# Mutating a nanobody against Thermotogae chorismate mutase

The starting design is a 125-residue nanobody (VHH) that sits against a largely helical face of chorismate mutase from Thermotogae. Every structure and binding effect described here is a computed prediction and may not hold up in an experiment.

Target sequence: MIAIRGATSVDKNEKEEIMKKSIELFEQIQKQNYINSITSIIVSVTKDITAYNPATAIRYEENLINTPLMCVQEAEMDNSPKGIIRVLIHCDSATQKHVYLHRAKELRPDLEDFNV

Starting nanobody: QVQLVESGGGSVQAGGSLRLSCAASGSTSRLGSMGWFRQAPGKEREGVAALNTKSGDTYYADSVKGRFTVSLDNAKNTVYLQMNSLKPEDTALYYCAARNFSKFFLLEPELYRYWGQGTQVTVSA

This is the structural model for those sequences.
């Protein structure tokens, strides 16, 4: 059992934007990893994301119909980025590559040095 | 893992027809969407036609509606693209793609996980 993290950003608090970015993030995590099975997924959103639940978009993935998913609101801190969706995937996987897309890449600039 | 192999590309004069095939192999039982994308020289890859493998619903770019038909043979795990009334602007490298998600944004290339190598379609005036 391991955990894989990911994050992405939305430019607008709109259903279509939130759905597209959520699906993109999940597909990129699976593309970059050899995940054998998923046990659970926790999704977090910053408070400015209210138009749609990212967990609903991810639930439509066919192999996740029976996988526990929940969505929580991320704790608000001074200078926290706006429009951020994060995921934490508990899984059986041969790899553990964390995936940060769009503006969310700014959350872990230190990881780029270790990946080089 | 899913492997996709395209075939059926070639050269044809404007007004002609071609039929592309894409055979899927590997862990195909979980595939929820399959479709065709194309990239012309100097342009970004764009969605052409796709289908939901569970419902059979089909989706087309406006530029190909009425001329192209996407279909699936579940027994062979093969998706087809029938291209009629071809135009020079249809000239491109055509890719087959697949993913597990069955709904939403079926013509968005960034949301597809598995890709073929591409097959060239050339339409001369």
């Amino acid at each position: 059992m391991i955990a894989i993290r990911g994050a992405t950003s939305v430019d607008k608090n709109e259903k279509e934007e939130i759905m597209k970015k959520s699906i993109e993030l999940f597909e990129q995590i699976q593309k970059q990893n050899y995940i054998n099975s998923i046990t659970s997924i926790i999704v977090s959103v910053t408070k400015d994301i209210t138009a749609y639940n990212p967990a609903t978009a991810i639930r439509y993935e066919e192999n996740l119909i029976n996988t526990p998913l929940m969505c929580v609101q991320e704790a608000e801190m001074d200078n926290s980025p706006k429009g951020i969706i994060r995921v934490l995937i508990h899984c059986d996987s041969a790899t553990q590559k964390h995936v940060y897309l769009h503006r969310a890449k700014e959350l872990r600039p230190d990881l780029e040095d270790f990946n080089v | 893992q899913v492997q996709l192999v395209e075939s059926g590309g070639g050269s044809v004069q404007a007004g002609g027809s071609l039929r592309l095939s894409c055979a899927a192999s590997g862990s195909t039982s979980r595939l929820g969407s399959m479709g065709w994308f194309r990239q012309a020289p100097g342009k970004e890859r764009e969605g052409v036609a796709a289908l939901n493998t569970k419902s059979g619903d089909t989706y087309y770019a406006d530029s190909v509606k009425g001329r192209f038909t996407v279909s699936l043979d579940n027994a062979k795990n093969t998706v087809y693209l029938q291209m009629n009334s071809l135009k020079p602007e249809d000239t491109a490298l055509y890719y087959c793609a697949a993913r597990n998600f069955s709904k939403f944004f079926l013509l968005e290339p960034e949301l597809y996980r598995y890709w073929g190598q591409g097959t060239q379609v050339t339409v001369s005036a």

Numbering runs sequentially along each chain and follows no antibody scheme.

CDR3 makes most of the contacts. Its F101, F104 and F105 cover a patch that includes the target's M19, I23, F26 and Y60. Around them, the binder's E108 and E110 form salt bridges with target K20, R113 pairs with target E27 and E61, and N100 hydrogen-bonds to that same E61. Outside CDR3, the binder's R30 (CDR1) and K54 (CDR2) touch target N63 and E62, respectively.

Each variant is compared with the baseline, meaning the best design up to that point. All mutations are in the nanobody.

## R30Q and F105I

This pair is predicted to be severely damaging. In the baseline, R30 touches target N63, while the F105 ring lies along target E16, M19, K20 and I23. The variant cannot be placed reliably on the target. Isoleucine may be too short to cover the ring's footprint, but the arginine is lost too, so neither mutation can be blamed alone.

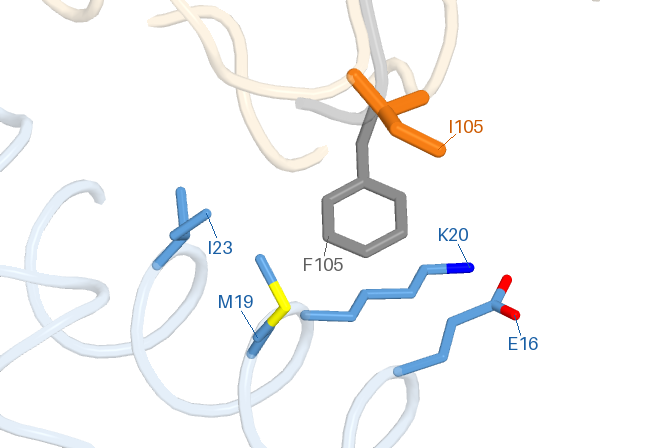
F105I overlaid on the baseline pose, with the old side chain in gray, the new one in orange and target E16, M19, K20 and I23 in blue. Each close-up shows one of several predicted models, with close polar atoms joined by dashes; a bond that most other predictions lack is treated as absent in the text.

## E108W and R113A

Together, these CDR3 mutations are predicted to be advantageous. W108 gives up the salt bridge to target K20 but still rests against it, and a lysine's long hydrocarbon stem suits an aromatic ring. A113 loses the bridges to target E27 and E61, stays against K31 and gains a backbone hydrogen bond to it.

The neighbors shift as well. Binder N100 leaves target E61 and makes a backbone hydrogen bond to E27, which R99 now also touches. Binder R30 bonds to the backbone of target N36, and E110 loses its bridge to K20. A closer fit seems to outweigh the lost charge pairs, though the credit cannot be divided. Both mutations enter the baseline.

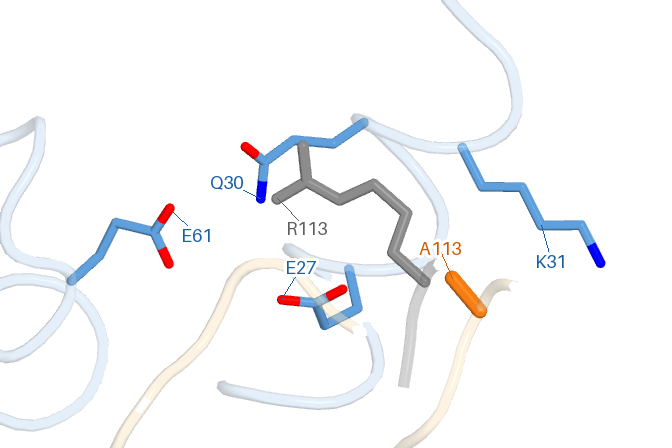
R113A with target E27, Q30, K31 and E61.

## F101V

Here the prediction is heavily damaging. F101 sits centrally, contacting target I23, E27, A57, I58, Y60 and E61, with a backbone hydrogen bond to E27. With valine, no dependable complex emerges. In this version of the loop, the large ring may be needed to hold CDR3 in place, and the baseline keeps it.

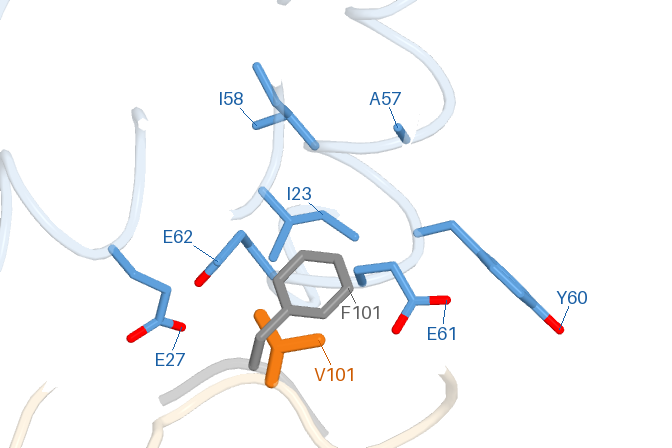
F101V among target I23, E27, A57, I58, Y60, E61 and E62.

## A113L

Leucine at 113 is predicted to be damaging. It touches target E27 and K31, but alanine's backbone hydrogen bond to K31 disappears. The extra bulk plausibly holds the main chain away from the helix, so alanine stays.

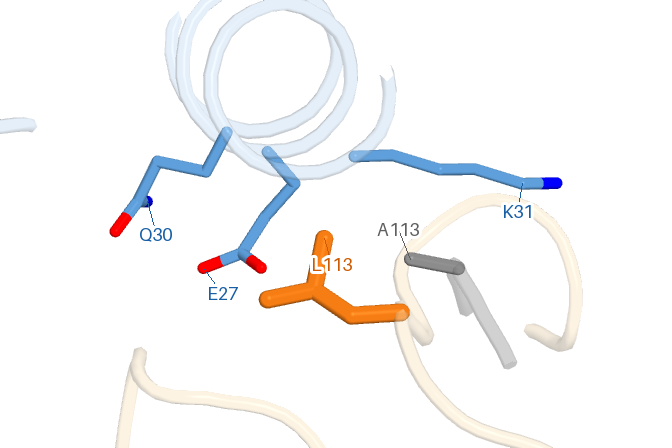
A113L beside target E27, Q30 and K31.

## N100I

This mutation is predicted to be strongly advantageous. N100 hydrogen-bonds to target Q30 and, through its backbone, to E27. Isoleucine keeps the backbone bond, drops the one to Q30 and nestles against both residues. Glutamate and glutamine have nonpolar stems that can suit such a side chain, and its branching may also steady the loop.

Elsewhere, binder S102 gains hydrogen bonds to target E61, and binder R30 moves from the backbone of target N36 to that of Q30. F104 loses touch with target Y60. I100 joins the baseline.

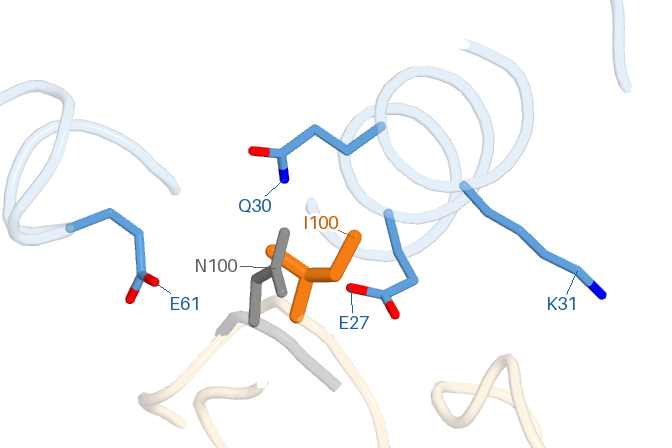
N100I with target E27, Q30, K31 and E61.

## F101V alongside I100

On the new baseline, F101V is predicted to be advantageous. Valine gives up the ring's contacts with target F26 and I58, keeps I23 and E61, and now leans on E27 while preserving the backbone bond to it. Binder K103 gains contact with target Y60, and F104 with A57.

The only sequence difference from the earlier F101V variant is isoleucine in place of asparagine at 100. Perhaps I100 anchors the loop well enough that a smaller neighbor lets it settle closer. A mutation's effect can reverse with its context, and this time V101 is carried forward.

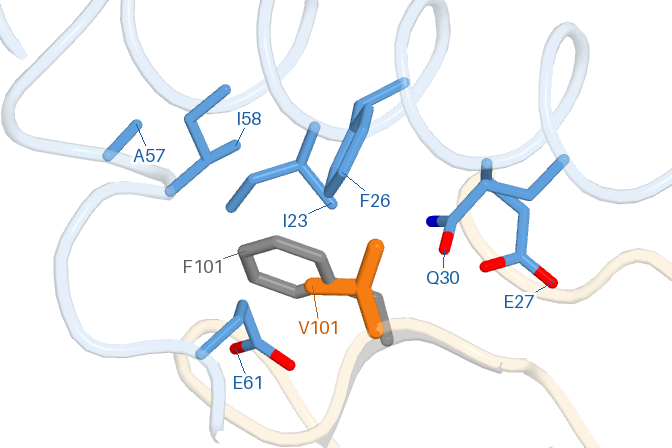
F101V among target I23, F26, E27, Q30, A57, I58 and E61.

## V101R

Arginine here is predicted to be very damaging. V101 fits between target I23, E27 and E61, whereas the variant has no trustworthy placement. The nearby glutamates might look inviting, but a long, charged side chain probably fits poorly against the nonpolar I23.

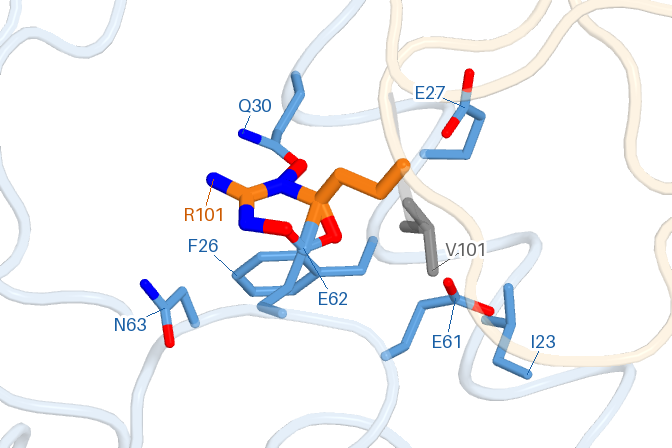
V101R with target I23, F26, E27, Q30, E61, E62 and N63.

## I100L and F105I

The prediction for this combination is severely damaging, and the complex can no longer be modelled with confidence. Leucine moves the branch point of the side chain lying against target E27 and Q30, while isoleucine removes the ring spanning target E16 to I23. F105I has now appeared in both this pair and the first, which makes it a suspect without clearing I100L.

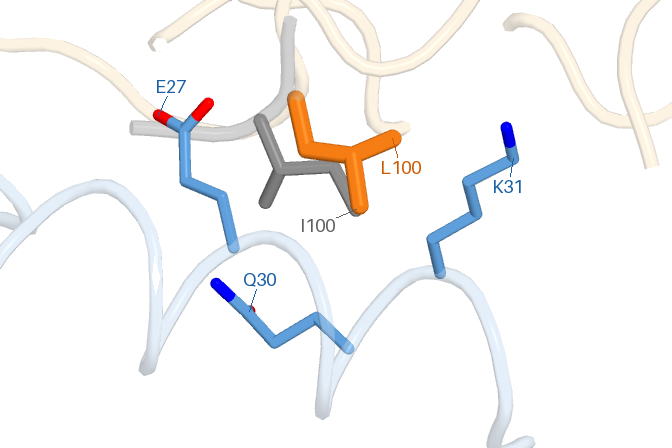
I100L beside target E27, Q30 and K31.

## R99Q

Replacing this CDR3 arginine is predicted to be highly damaging. R99 rests against target E27 without a salt bridge, and the glutamine variant finds no convincing binding position. That modest contact hardly explains so large an effect. The positive charge may help near an acidic surface, or the side chain may support the loop's shape.

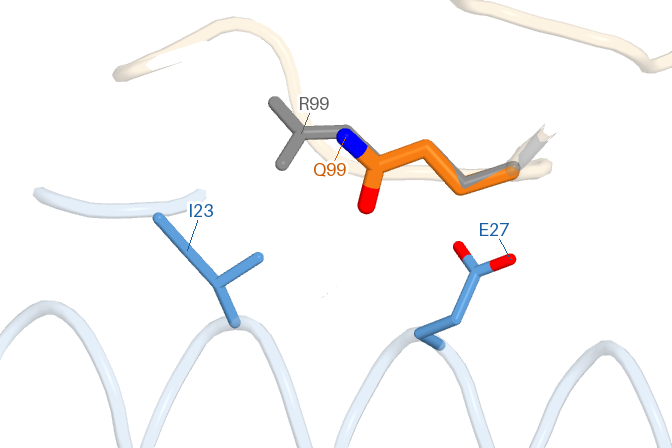
R99Q overlaid on the baseline pose, with target I23 and E27.

## I100P

Proline at 100 is predicted to be severely damaging, leaving the docking uncertain. I100 contacts target E27 and Q30 and bonds to E27 through its backbone. Proline has no amide hydrogen to donate and restricts the main chain, either of which could upset that arrangement.

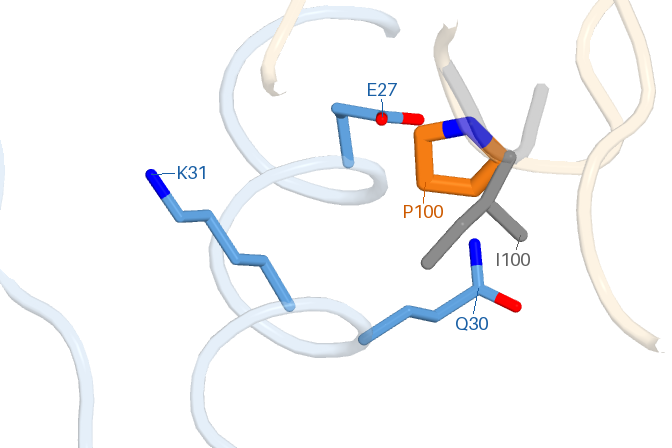
I100P overlaid on the baseline pose, with target E27, Q30 and K31.

## K103R and L111A

These CDR3 mutations are predicted to be strongly damaging as a pair. R103 preserves lysine's contact with target Y60 and its backbone bond to E61. A111, however, loses leucine's hold on target K20 and E24 and only grazes E27.

Although F104 gains target Y60, it loses A57, V101 loses I23, and I100 no longer leans on E27. The contacts point toward the missing leucine as the cause, but neither mutation is tested alone.

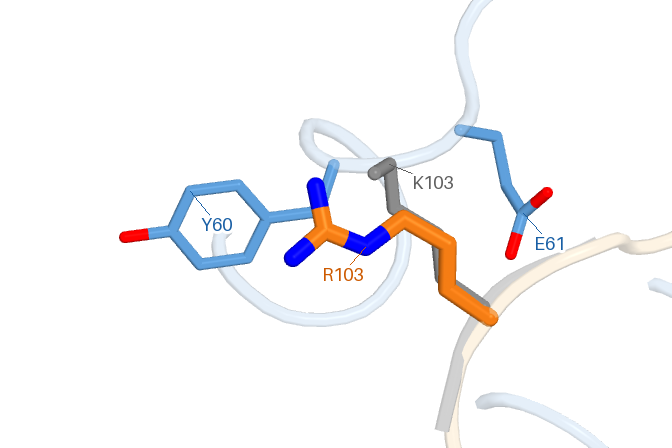
K103R beside target Y60 and E61.

## R30D and W108R

A heavily damaging effect is predicted for this pair, and no reliable complex forms in the model. Binder R30 hydrogen-bonds to the backbone of target Q30 and N33, a role that the short, acidic aspartate is poorly suited to fill. W108 lies against target K20, where arginine would bring like charges together. Either could account for the result.

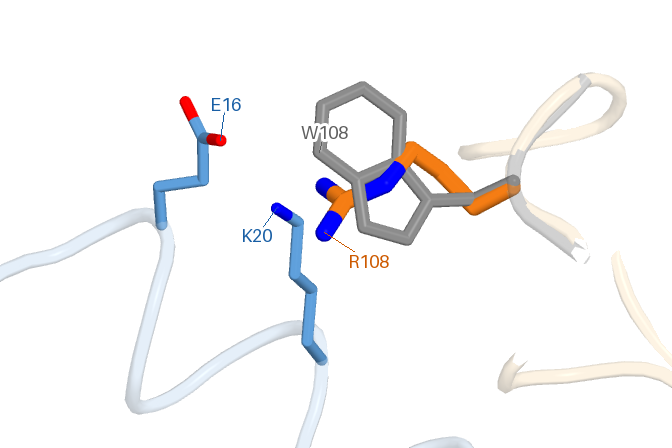
W108R overlaid on the baseline pose, with target E16 and K20.

## I100N and K103L

This variant is predicted to be very damaging and has no credible placement. It removes the isoleucine against target E27 and Q30, along with the lysine that touches Y60 and bonds to E61 through its backbone. It also recreates the N100 and V101 combination that fared badly before, so it says little about leucine at 103.

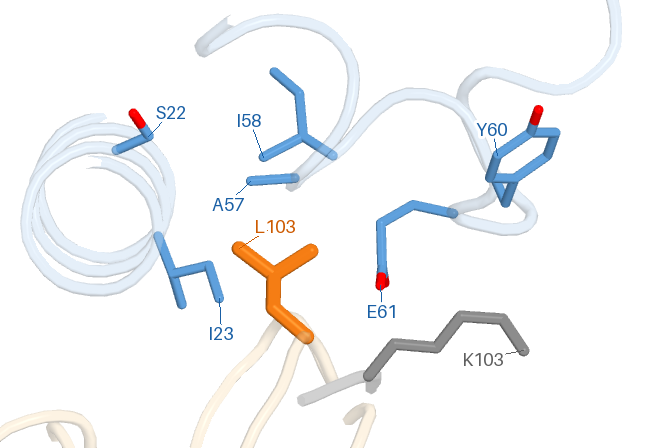
K103L overlaid on the baseline pose, with target S22, I23, A57, I58, Y60 and E61.

## A113R

Restoring the starting arginine is predicted to be severely damaging. A113 lies against target E27 and K31, with its backbone bonded to K31. Arginine formed salt bridges in the starting design, yet now the nanobody's position becomes uncertain. As with leucine, the likely problem is bulk where the main chain needs to approach the helix.

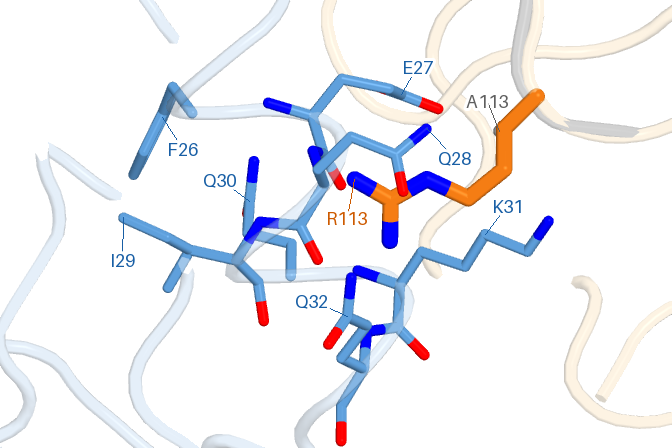
A113R overlaid on the baseline pose, with target residues F26 through Q32.

## V101Y

Tyrosine at 101 is predicted to be strongly damaging. It retains contact with target I23 and E61 and the backbone bond to E27, and even adds a hydrogen bond to the backbone of A57. But it no longer leans on E27, binder K103 loses target Y60 and E61, and R30 loses its bond to N33. F104 picks up Y60. The larger, polar-tipped ring seems to gain its bond by displacing other parts of the interface.

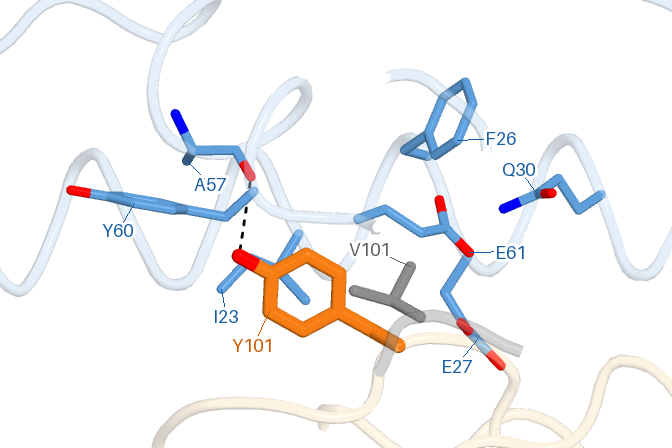
V101Y among target I23, F26, E27, Q30, A57, Y60 and E61.

## F105V

On its own, this mutation is predicted to be highly damaging, with no dependable docking. Valine probably cannot reach across target E16, M19, K20 and I23 as phenylalanine does. That fits the results of both pairs containing F105I.

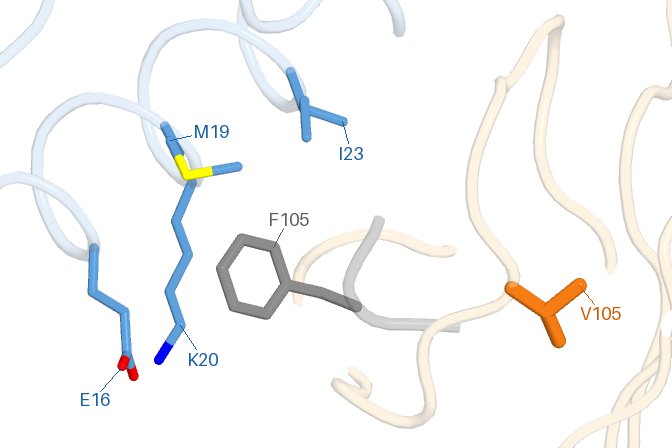
F105V overlaid on the baseline pose, with target E16, M19, K20 and I23.

## F105Y

Adding a hydroxyl to the ring is also predicted to be severely damaging. Y105 still touches target E16 and M19 but loses K20 and I23. A new contact between F104 and target Y60 and a restored salt bridge from E110 to target K20 do not compensate. The hydroxyl presumably shifts the ring off part of its patch, so being aromatic is not enough.

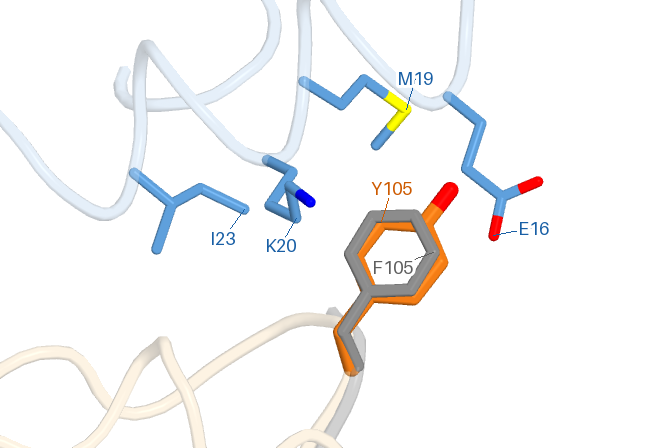
F105Y with target E16, M19, K20 and I23.

## The best design and what the target favors

The best design carries N100I, F101V, E108W and R113A. It is predicted to bind far better than the starting nanobody, and its interface is modelled with confidence.

Final nanobody: QVQLVESGGGSVQAGGSLRLSCAASGSTSRLGSMGWFRQAPGKEREGVAALNTKSGDTYYADSVKGRFTVSLDNAKNTVYLQMNSLKPEDTALYYCAARIVSKFFLLWPELYAYWGQGTQVTVSA

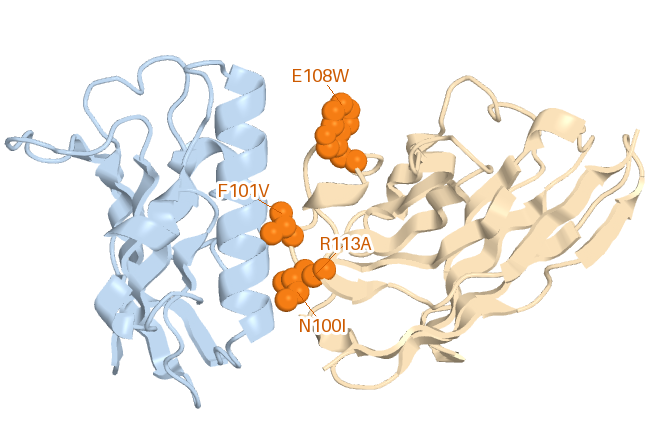
The whole final complex, with the target in pale blue, the binder in pale orange and side chains that differ from the start as orange spheres.

The predictions favor a CDR3 that lays well-sized nonpolar side chains along the target's helical face. Phenylalanine at 105 covers target E16, M19, K20 and I23, with F104 alongside. Isoleucine suits position 100, against target E27 and Q30, and valine suits 101 provided that I100 is present. Position 113 favors a small residue that lets its backbone reach target K31. W108 and L111 cover target K20, though the evidence for each comes only from paired mutations.

The polar contacts in the favored design largely involve main-chain atoms: binder positions 100 and 101 bond to target E27, S102 and K103 to E61, and R30 to Q30 and N33. Arginine at 99 is also worth keeping.

The predictions argue against proline at 100, arginine or tyrosine at 101, a smaller or hydroxylated side chain at 105, and bulk at 113. Although this surface is rich in charged residues, the models favor a close fit against them over adding salt bridges.